Client: A tyrosine on a target loop meets all three heavy-chain CDRs of this antibody Fv. The target is a lysozyme inhibitor LprI-like N-terminal domain-containing protein from Pseudomonadota, possibly just one domain of it.

Target sequence: MRLINQRFPSLSPQDIRQHYNDCDSGVTPSMKICASYHWEKEDIRLNRLYARSMEKAKEMGFETLLVQAQRAWLTYRDAVCLYEGQIGTGGGAYEGLYMLSCMETLTKERADHLAADLRE

Starting antibody: VH: QVQLQQSGPRLVRPSQTLSLTCAISGDSVNNGSASWSWIRQSPSRGLEWLGRTFFRKKWINKYAVSVESRITVNPDTSRNQFTLQLNSVTPEDTALYYCARTDGSDDIGDGFDYWGQGTLVTVSS VL: QSALTQPASVSGSPGQSITISCTGTSSDIGLFDYVHWYQQHPDKAPKVLLYEVSKRPSGVSSRFSGSKSGNTASLTISGLQAEDQADYHCQSLDRNLAVVFGGGTKLTVL

Predicted complex (target, then binder):
């Protein structure tokens, strides 16, 4: 879980791990840690499936198309999730939580799509 | 507009239970982005958070360590209120008691945006 | 008893700047960027002045600013006005996710 440690640089990795499952704590700092943890789990899974998809695409000569699709998806994910954070809160304190929940959902969906393409 | 209206006795004898009620208008006690706290204030200790109740898929309570063996905070959705029950009080529990809300959907973060009017509770023989 | 230490009182003249400190530990102020400041006038409930160290709610003057370094947070009030005379409280969150307040600071405007 390297990216979550970079997102919370004032916290030790031990303190961050303490809050991985504090999704319903009612206080924003620990709920953001929980949301970030669940998103990073899906991001790790996506990266593994993308690496396998890239091996298949290279064998077939279509690697450039996969790169273009993934870059377009990243742009879409980031734009939609920024929007959903804003509209879900009206710009309030939970903006980051709604954004991170969106990031988890879309990253999971993309990973599931690649897994299906690999017949997994 | 959210309003918090407090009620309860202002004089409690030592060893008895202090009970206060906070009635909510303009919001619901089970609002899934809110939390409902009891906070007290005394000249010697300043503001002291006692605990909170809130609904996230289920009812959750969190209490300050200093009072956790004596405190209960209960929501009541049918009356749209929440209560403080503090057992075995001593004169050190004499304070001005507030109920207060946070709402994570507001632009003040986890800050307490609405407060009750305050209830001065004296614990004395 | 407060877990956060504030000076008991601070004073200043109209137009001056003053700073109120709030000192905790690595288990509260030093742990999260979770410092809120409240202004409390006599016989009134506290009102949020700053949240998350330095963020101002709508309607709060830019004369109020906040910062944090290590285990100490600071509230700075510039261009002091008579209506700034009040009690000021800091709030943090500890490692167990309990709310902690400072002891409060009485600001007098002379």
């Amino acid at each position: 879980m390297r990216l979550i440690n970079q997102r919370f640089p004032s916290l030790s990795p031990q303190d961050i791990r303490q809050h991985y499952n504090d999704c319903d704590s009612g206080v924003t700092p620990s709920m953001k840690i929980c949301a970030s943890y669940h998103w990073e789990k899906e991001d790790i899974r996506l990266n593994r499936l993308y690496a396998r998809s890239m091996e298949k695409a290279k064998e077939m000569g279509f690697e450039t198309l996969l790169v273009q699709a993934q870059r377009a998806w990243l742009t879409y994910r980031d734009a939609v999730c920024l929007y959903e954070g804003q509209i879900g809160t009206g710009g309030g304190a939970y903006e980051g939580l709604y954004m991170l929940s969106c990031m988890e959902t879309l990253t999971k969906e993309r990973a599931d799509h690649l897994a299906a393409d690999l017949r997994e | 507009q959210v309003q918090l209206q407090q009620s309860g006795p202002r004089l409690v004898r030592p060893s008895q239970t202090l009970s206060l009620t906070c009635a909510i208008s303009g919001d619901s006690v089970n609002n899934g982005s809110a939390s409902w706290s009891w906070i007290r204030q005394s000249p010697s200790r300043g503001l002291e958070w006692l605990g909170r109740t809130f609904f996230r898929k289920k009812w959750i309570n969190k209490y300050a360590v200093s009072v956790e063996s004596r405190i209960t905070v209960n929501p009541d959705t049918s009356r749209n209120q929440f209560t403080l029950q503090l057992n075995s009080v001593t004169p050190e529990d004499t304070a001005l008691y507030y109920c207060a809300r946070t709402d994570g959907s507001d632009d003040i973060g986890d800050g307490f945006d609405y407060w009750g009017q305050g209830t001065l509770v004296t614990v004395s023989s | 008893q407060s877990a956060l230490t504030q000076p008991a009182s601070v004073s200043g003249s109209p137009g001056q700047s003053i700073t109120i400190s709030c000192t905790g530990t690595s288990s509260d102020i030093g742990l999260f960027d979770y410092v809120h400041w409240y202004q409390q006038h006599p016989d009134k409930a506290p009102k949020v002045l700053l949240y998350e160290v330095s963020k101002r709610p709508s309607g709060v003057s830019s004369r109020f600013s906040g910062s944090k370094s290590g285990n100490t947070a600071s509230l700075t009030i510039s261009g002091l006005q008579a209506e700034d005379q009040a009690d000021y409280h800091c709030q943090s969150l500890d490692r167990n996710l309990a709310v902690v307040f400072g002891g409060g600071t009485k600001l007098t405007v002379l």

Consultant: That tyrosine is Y94. Target residues go unprefixed, H: and L: mark the antibody's heavy and light chains, and numbering runs sequentially along each chain. All structures and binding effects here are computed, not measured.

Client: What comes of H:S33F in CDR-H1 with H:D106S in CDR-H3?

Consultant: This variant ranks better than the start and becomes the parent sequence. Serine 33 touches only Y94, while phenylalanine also reaches Y98. Position 106 keeps its backbone hydrogen bond to A93. An aromatic ring plausibly suits the two tyrosines, though either change could be responsible.

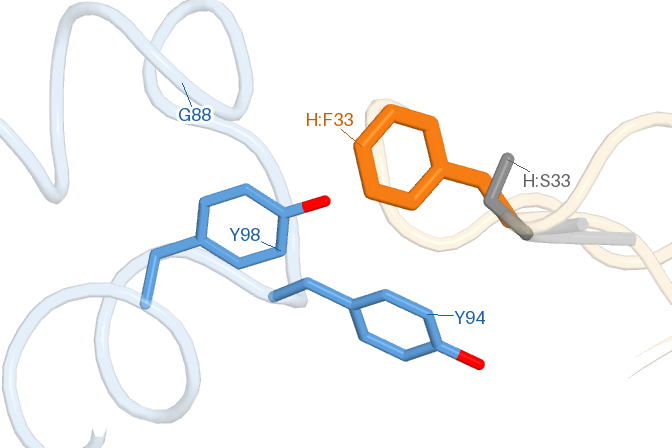
H:S33F beside target G88, Y94 and Y98, with the old side chain gray, the new one orange and the target blue. Here and below, any dashes link polar atoms that lie close in one sampled model; the text counts only contacts that most of the models share.

Client: And H:F54N in CDR-H2 with L:L97Y in CDR-L3?

Consultant: The pair scores far below the parent sequence. H:F54 rests on S25 and G26, and L:L97 fits against H19, V27 and S30. The variant cannot be placed reliably, so lost ring packing and crowding by tyrosine are only possible explanations.

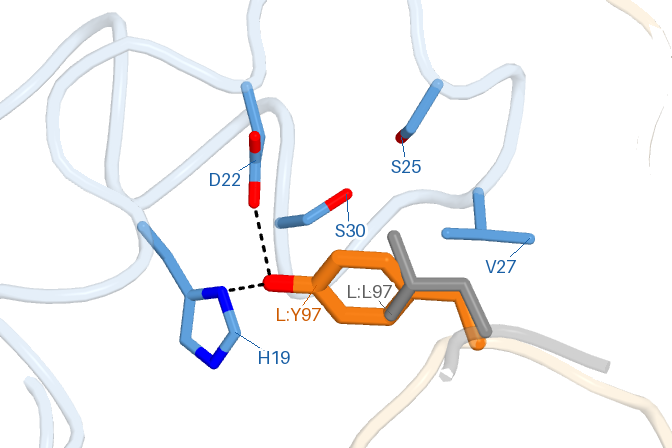
L:L97Y with target H19, D22, S25, V27 and S30.

Client: What about L:L93N alone, in CDR-L3?

Consultant: It is predicted to diminish binding. Leucine covers V27 and P29, whereas asparagine only grazes V27. A polar amide seems a poor partner for these nonpolar side chains.

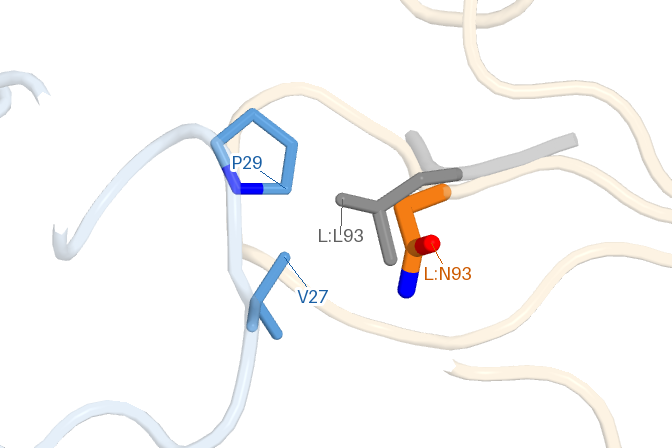
L:L93N near target V27 and P29.

Client: How do H:G104A and H:S106Y fare together in CDR-H3?

Consultant: They come out far behind in the prediction. In the parent sequence, H:G104 hydrogen-bonds to A93 and Y94, and H:S106 to A93, all backbone to backbone. Larger side chains might disturb that close approach, but there is no dependable structure to show it.

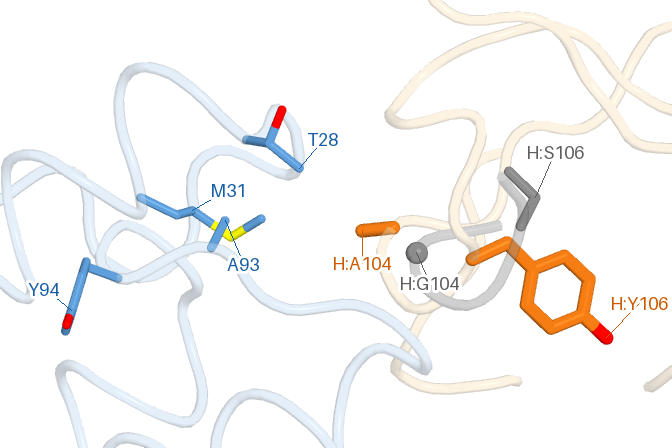
H:G104A and H:S106Y with target T28, M31, A93 and Y94.

Client: Suppose L:F32M in CDR-L1 joins L:L93R.

Consultant: That ranks far worse. The original L:F32 ring lies against L11, H19 and P29, sharing the proline with L:L93. The new contacts are uncertain, but removing a ring and adding a charge probably suits this largely nonpolar patch badly.

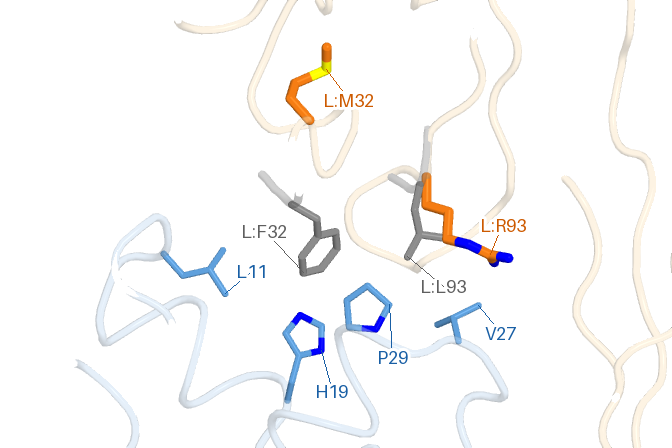
L:F32M and L:L93R overlaid on the earlier pose, with target L11, H19, V27 and P29.

Client: What of H:G32F in CDR-H1 with H:R52Y in CDR-H2?

Consultant: The combination is predicted to be very damaging. H:G32 only brushes Y94, as H:R52 does S25 and V27. Such light contacts do not explain the drop, and the variant has no trustworthy pose.

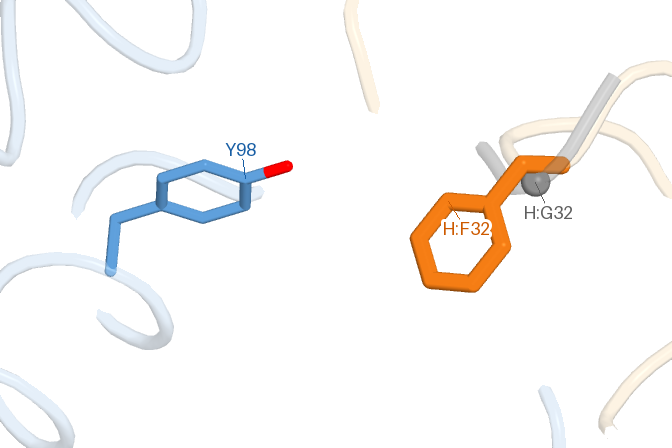
H:G32F near target Y98.

Client: And H:S106G by itself?

Consultant: It scores below the parent sequence. The backbone bond to A93 survives, so the contacts offer no explanation. Glycine may make the loop more flexible and costlier to hold in place.

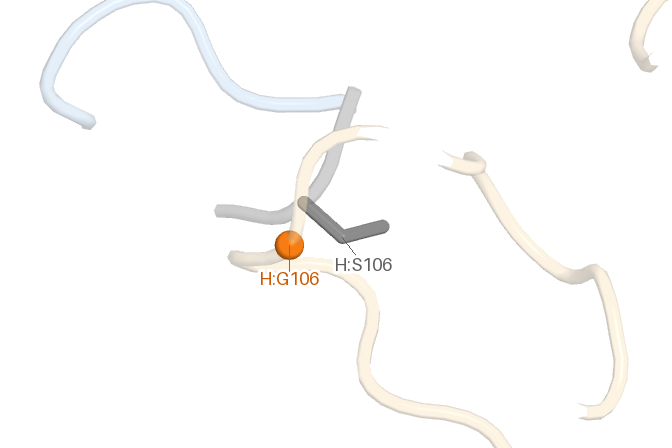
A close-up of H:S106G.

Client: What does H:G104A do alone?

Consultant: It is predicted to diminish binding sharply. Alanine touches Y94, but glycine's backbone bonds to A93 and Y94 are gone. One methyl group apparently disrupts the pairing while offering little in return.

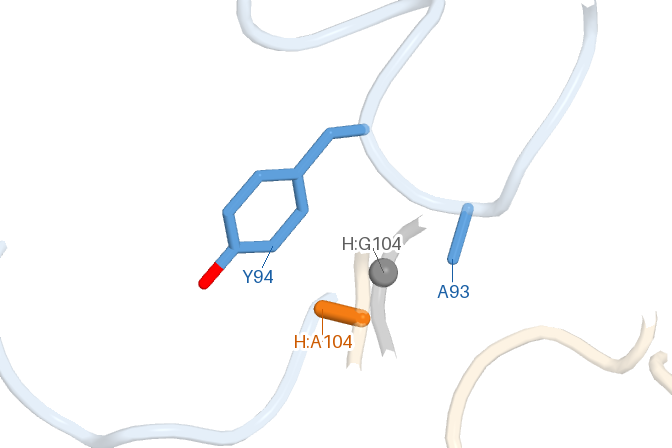
H:G104A beside target A93 and Y94.

Client: How about H:R52S with L:F32Q?

Consultant: This variant ranks far worse, and its position on the target is unresolved. H:R52 has only glancing contact with S25 and V27, so I suspect the loss of the ring against L11, H19 and P29, although the changes are not separated.

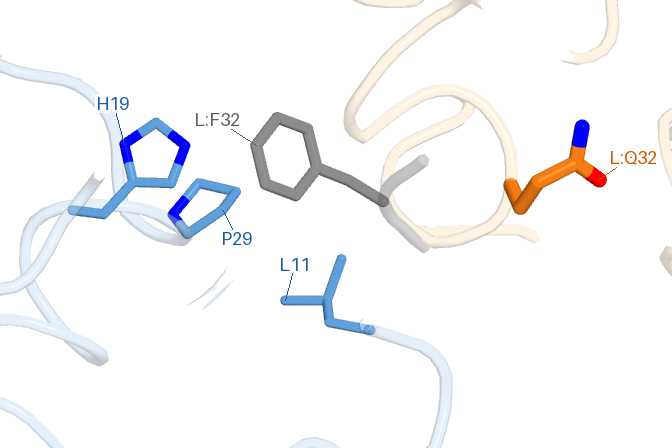
L:F32Q overlaid on the earlier pose, with target L11, H19 and P29.

Client: And H:K57M in CDR-H2 with L:L97F?

Consultant: They score far below the parent sequence. The lysine sits at the fringe of acidic D24, and the leucine among H19, V27 and S30. No reliable pose emerges. Both variants with a ring at L:97 fare poorly, hinting at limited room, but each carries a second change.

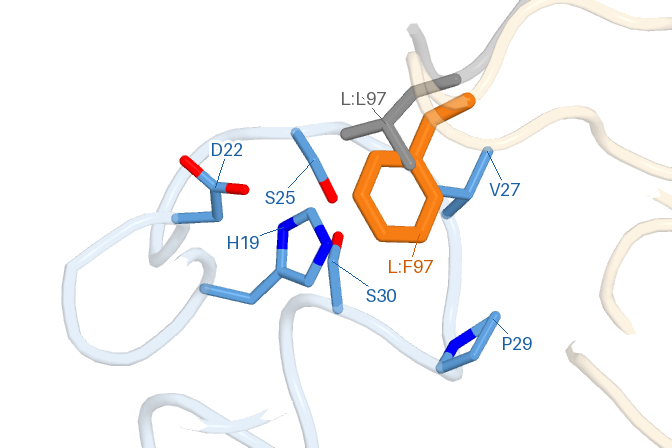
L:L97F with target H19, D22, S25, V27, P29 and S30.

Client: What happens with L:L31Y in CDR-L1?

Consultant: It is predicted to boost binding and joins the parent sequence. Tyrosine keeps leucine's contacts with L11 and D15 and extends to H19, both touching it and hydrogen-bonding to it. A ring with a polar tip seems to suit this mixed surface, even though H:D110 loses some packing against T28.

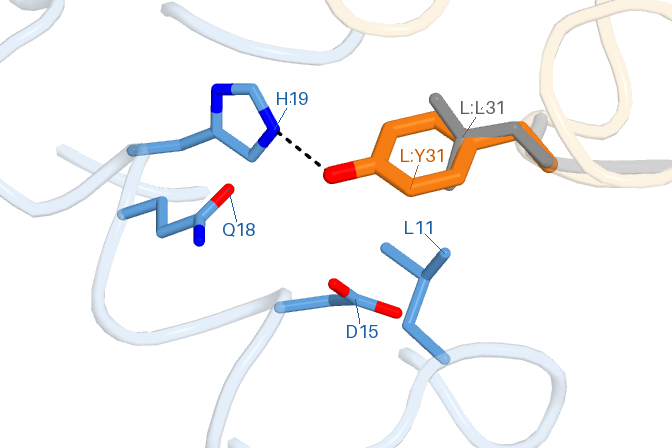
L:L31Y with target L11, D15, Q18 and H19.

Client: And H:D110I in CDR-H3?

Consultant: That change is predicted to be severely damaging. Aspartate hydrogen-bonds to both the backbone and the side chain of T28. The variant's pose is uncertain, but an isoleucine side chain can make neither bond, which likely accounts for the loss.

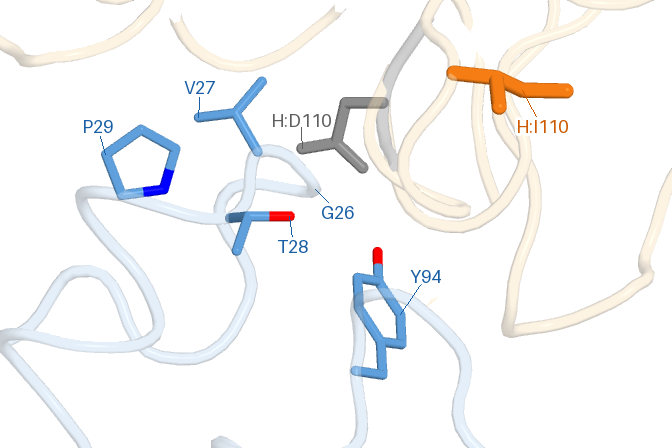
H:D110I overlaid on the earlier pose, with target G26, V27, T28, P29 and Y94.

Client: Where does H:R56F in CDR-H2 with H:G104Q land?

Consultant: It comes out behind in the prediction. Phenylalanine keeps arginine's contact with D24 and adds M31, but gives up the hydrogen bond to Y94. Glutamine trades glycine's backbone pairing for hydrogen bonds to T28 and the G26 backbone, plus contact with Y94. H:K57 also loses a salt bridge to D24. The gains apparently fall short of the losses.

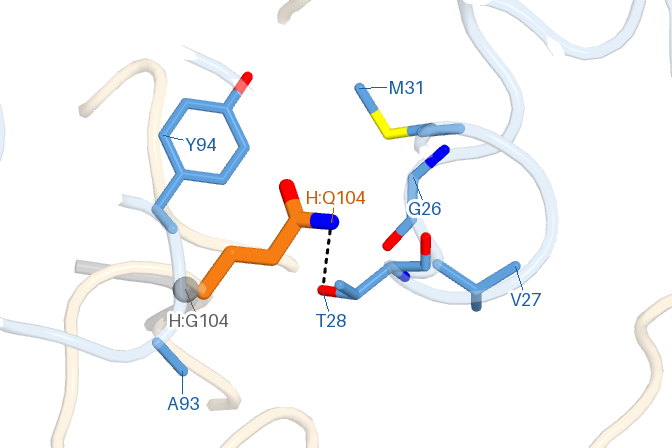
H:G104Q with target G26, V27, T28, M31, A93 and Y94.

Client: What about H:F33L with L:L93V?

Consultant: The pair is predicted to be tolerated, ranking about level, so the parent sequence stays. Leucine still reaches Y94 and Y98, while valine holds V27 but not P29. Retaining nonpolar character may be enough, perhaps helped by a new hydrogen bond from H:R52 to the G26 backbone.

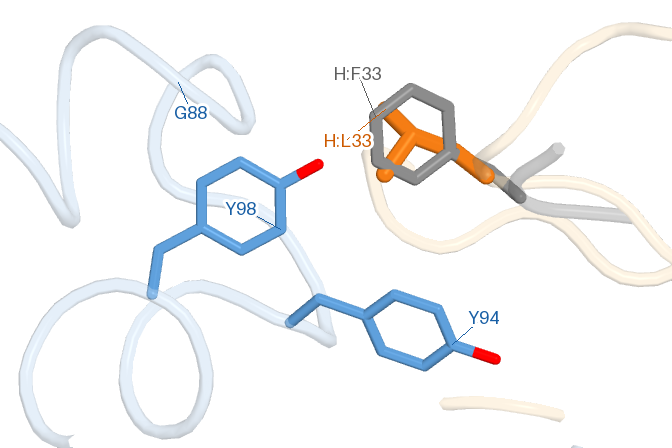
H:F33L beside target G88, Y94 and Y98.

Client: And H:G104M with L:L93M?

Consultant: This variant scores about the same and is not carried forward. The backbone bonds of H:G104 and H:S106 disappear, but H:M104 lies against G26, T28, M31 and Y94, and H:R56 gains a salt bridge to D24. L:M93 keeps only V27. Methionine's long, flexible side chain may repay the lost pairing as alanine cannot.

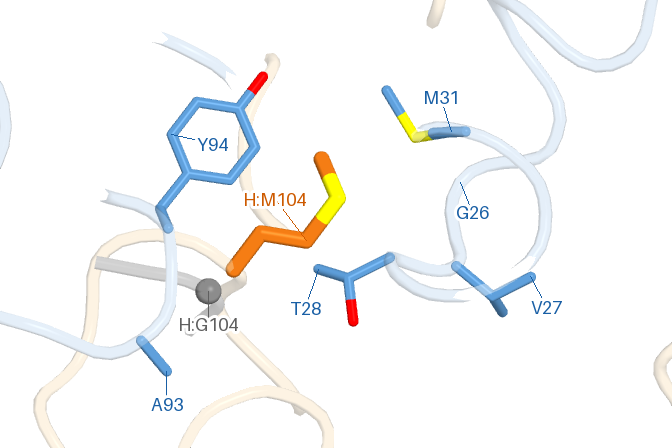
H:G104M with target G26, V27, T28, M31, A93 and Y94.

Client: How do H:S35V in CDR-H1 and L:V99L in CDR-L3 compare?

Consultant: They come out ahead in the prediction, and both enter the parent sequence. Neither original residue has a steady target contact; now H:V35 meets G26 and L:L99 just reaches V27. Elsewhere, H:F33 gains T89, H:F54 gains D24, and H:R52 bonds to the S25 backbone, while H:K57 lets go of D24. Slightly larger nonpolar side chains may settle the interface, though their shares are unknown.

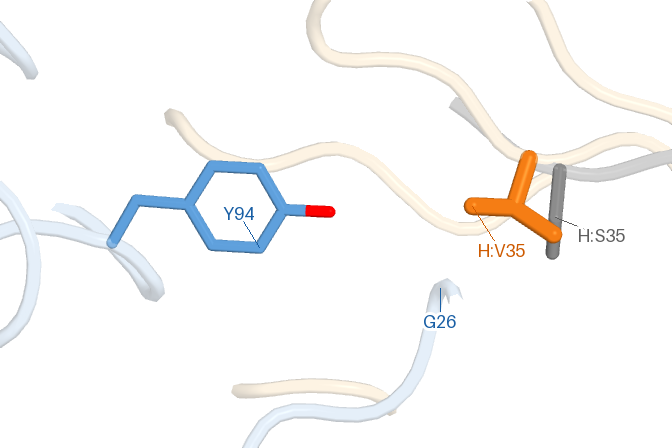
H:S35V near target G26 and Y94.

Client: What of H:D110N with L:F32W?

Consultant: It ranks worse than the parent sequence. Tryptophan keeps phenylalanine's contacts and adds S30 and I33. Asparagine retains the hydrogen bond to the T28 side chain but not to its backbone, and H:R56 exchanges its Y94 bond for a salt bridge to D24. Lost hydrogen bonds may outweigh the broader ring.

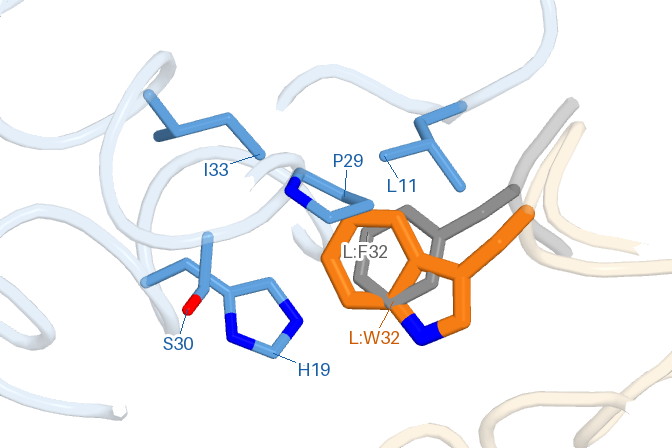
L:F32W with target L11, H19, P29, S30 and I33.

Client: Which variant ranks highest overall?

Consultant: The one carrying H:S33F, H:S35V, H:D106S, L:L31Y and L:V99L. It scores far above the start, with a confidently predicted interface.

Its sequence: VH: QVQLQQSGPRLVRPSQTLSLTCAISGDSVNNGFAVWSWIRQSPSRGLEWLGRTFFRKKWINKYAVSVESRITVNPDTSRNQFTLQLNSVTPEDTALYYCARTDGSSDIGDGFDYWGQGTLVTVSS VL: QSALTQPASVSGSPGQSITISCTGTSSDIGYFDYVHWYQQHPDKAPKVLLYEVSKRPSGVSSRFSGSKSGNTASLTISGLQAEDQADYHCQSLDRNLALVFGGGTKLTVL

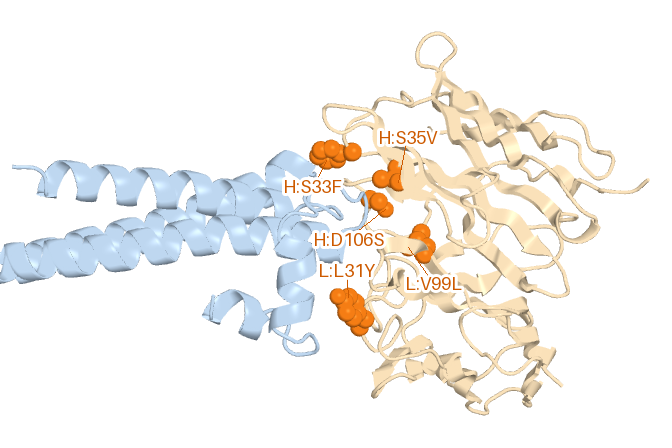
The whole final complex, with the target pale blue, the antibody pale orange and side chains that differ from the start as orange spheres.

Client: So what does this target want from a binder?

Consultant: The predictions favor nonpolar packing around a few well-placed hydrogen bonds. Y94 and Y98 take phenylalanine, or apparently leucine, at H:33. The A93 and Y94 backbone pairs with glycine at H:104, supported by serine at H:106; methionine at H:104 is a possible alternative. Along the loop from D24 to V27, the favored design has H:F54, H:V35 and H:R56, which also bonds to Y94. T28 is best served by aspartate at H:110.

On the light chain, the predictions favor aromatics at L:31 and L:32 against L11 and H19, and leucines at L:93, L:97 and L:99 around V27, with L:R95 bridging to D15. They argue against alanine at H:104, glycine at H:106, isoleucine at H:110 and a polar residue at L:93. Less certainly, since the changes come in pairs, they disfavor removing the rings at H:54 and L:32 or adding rings at H:32, H:52 and L:97.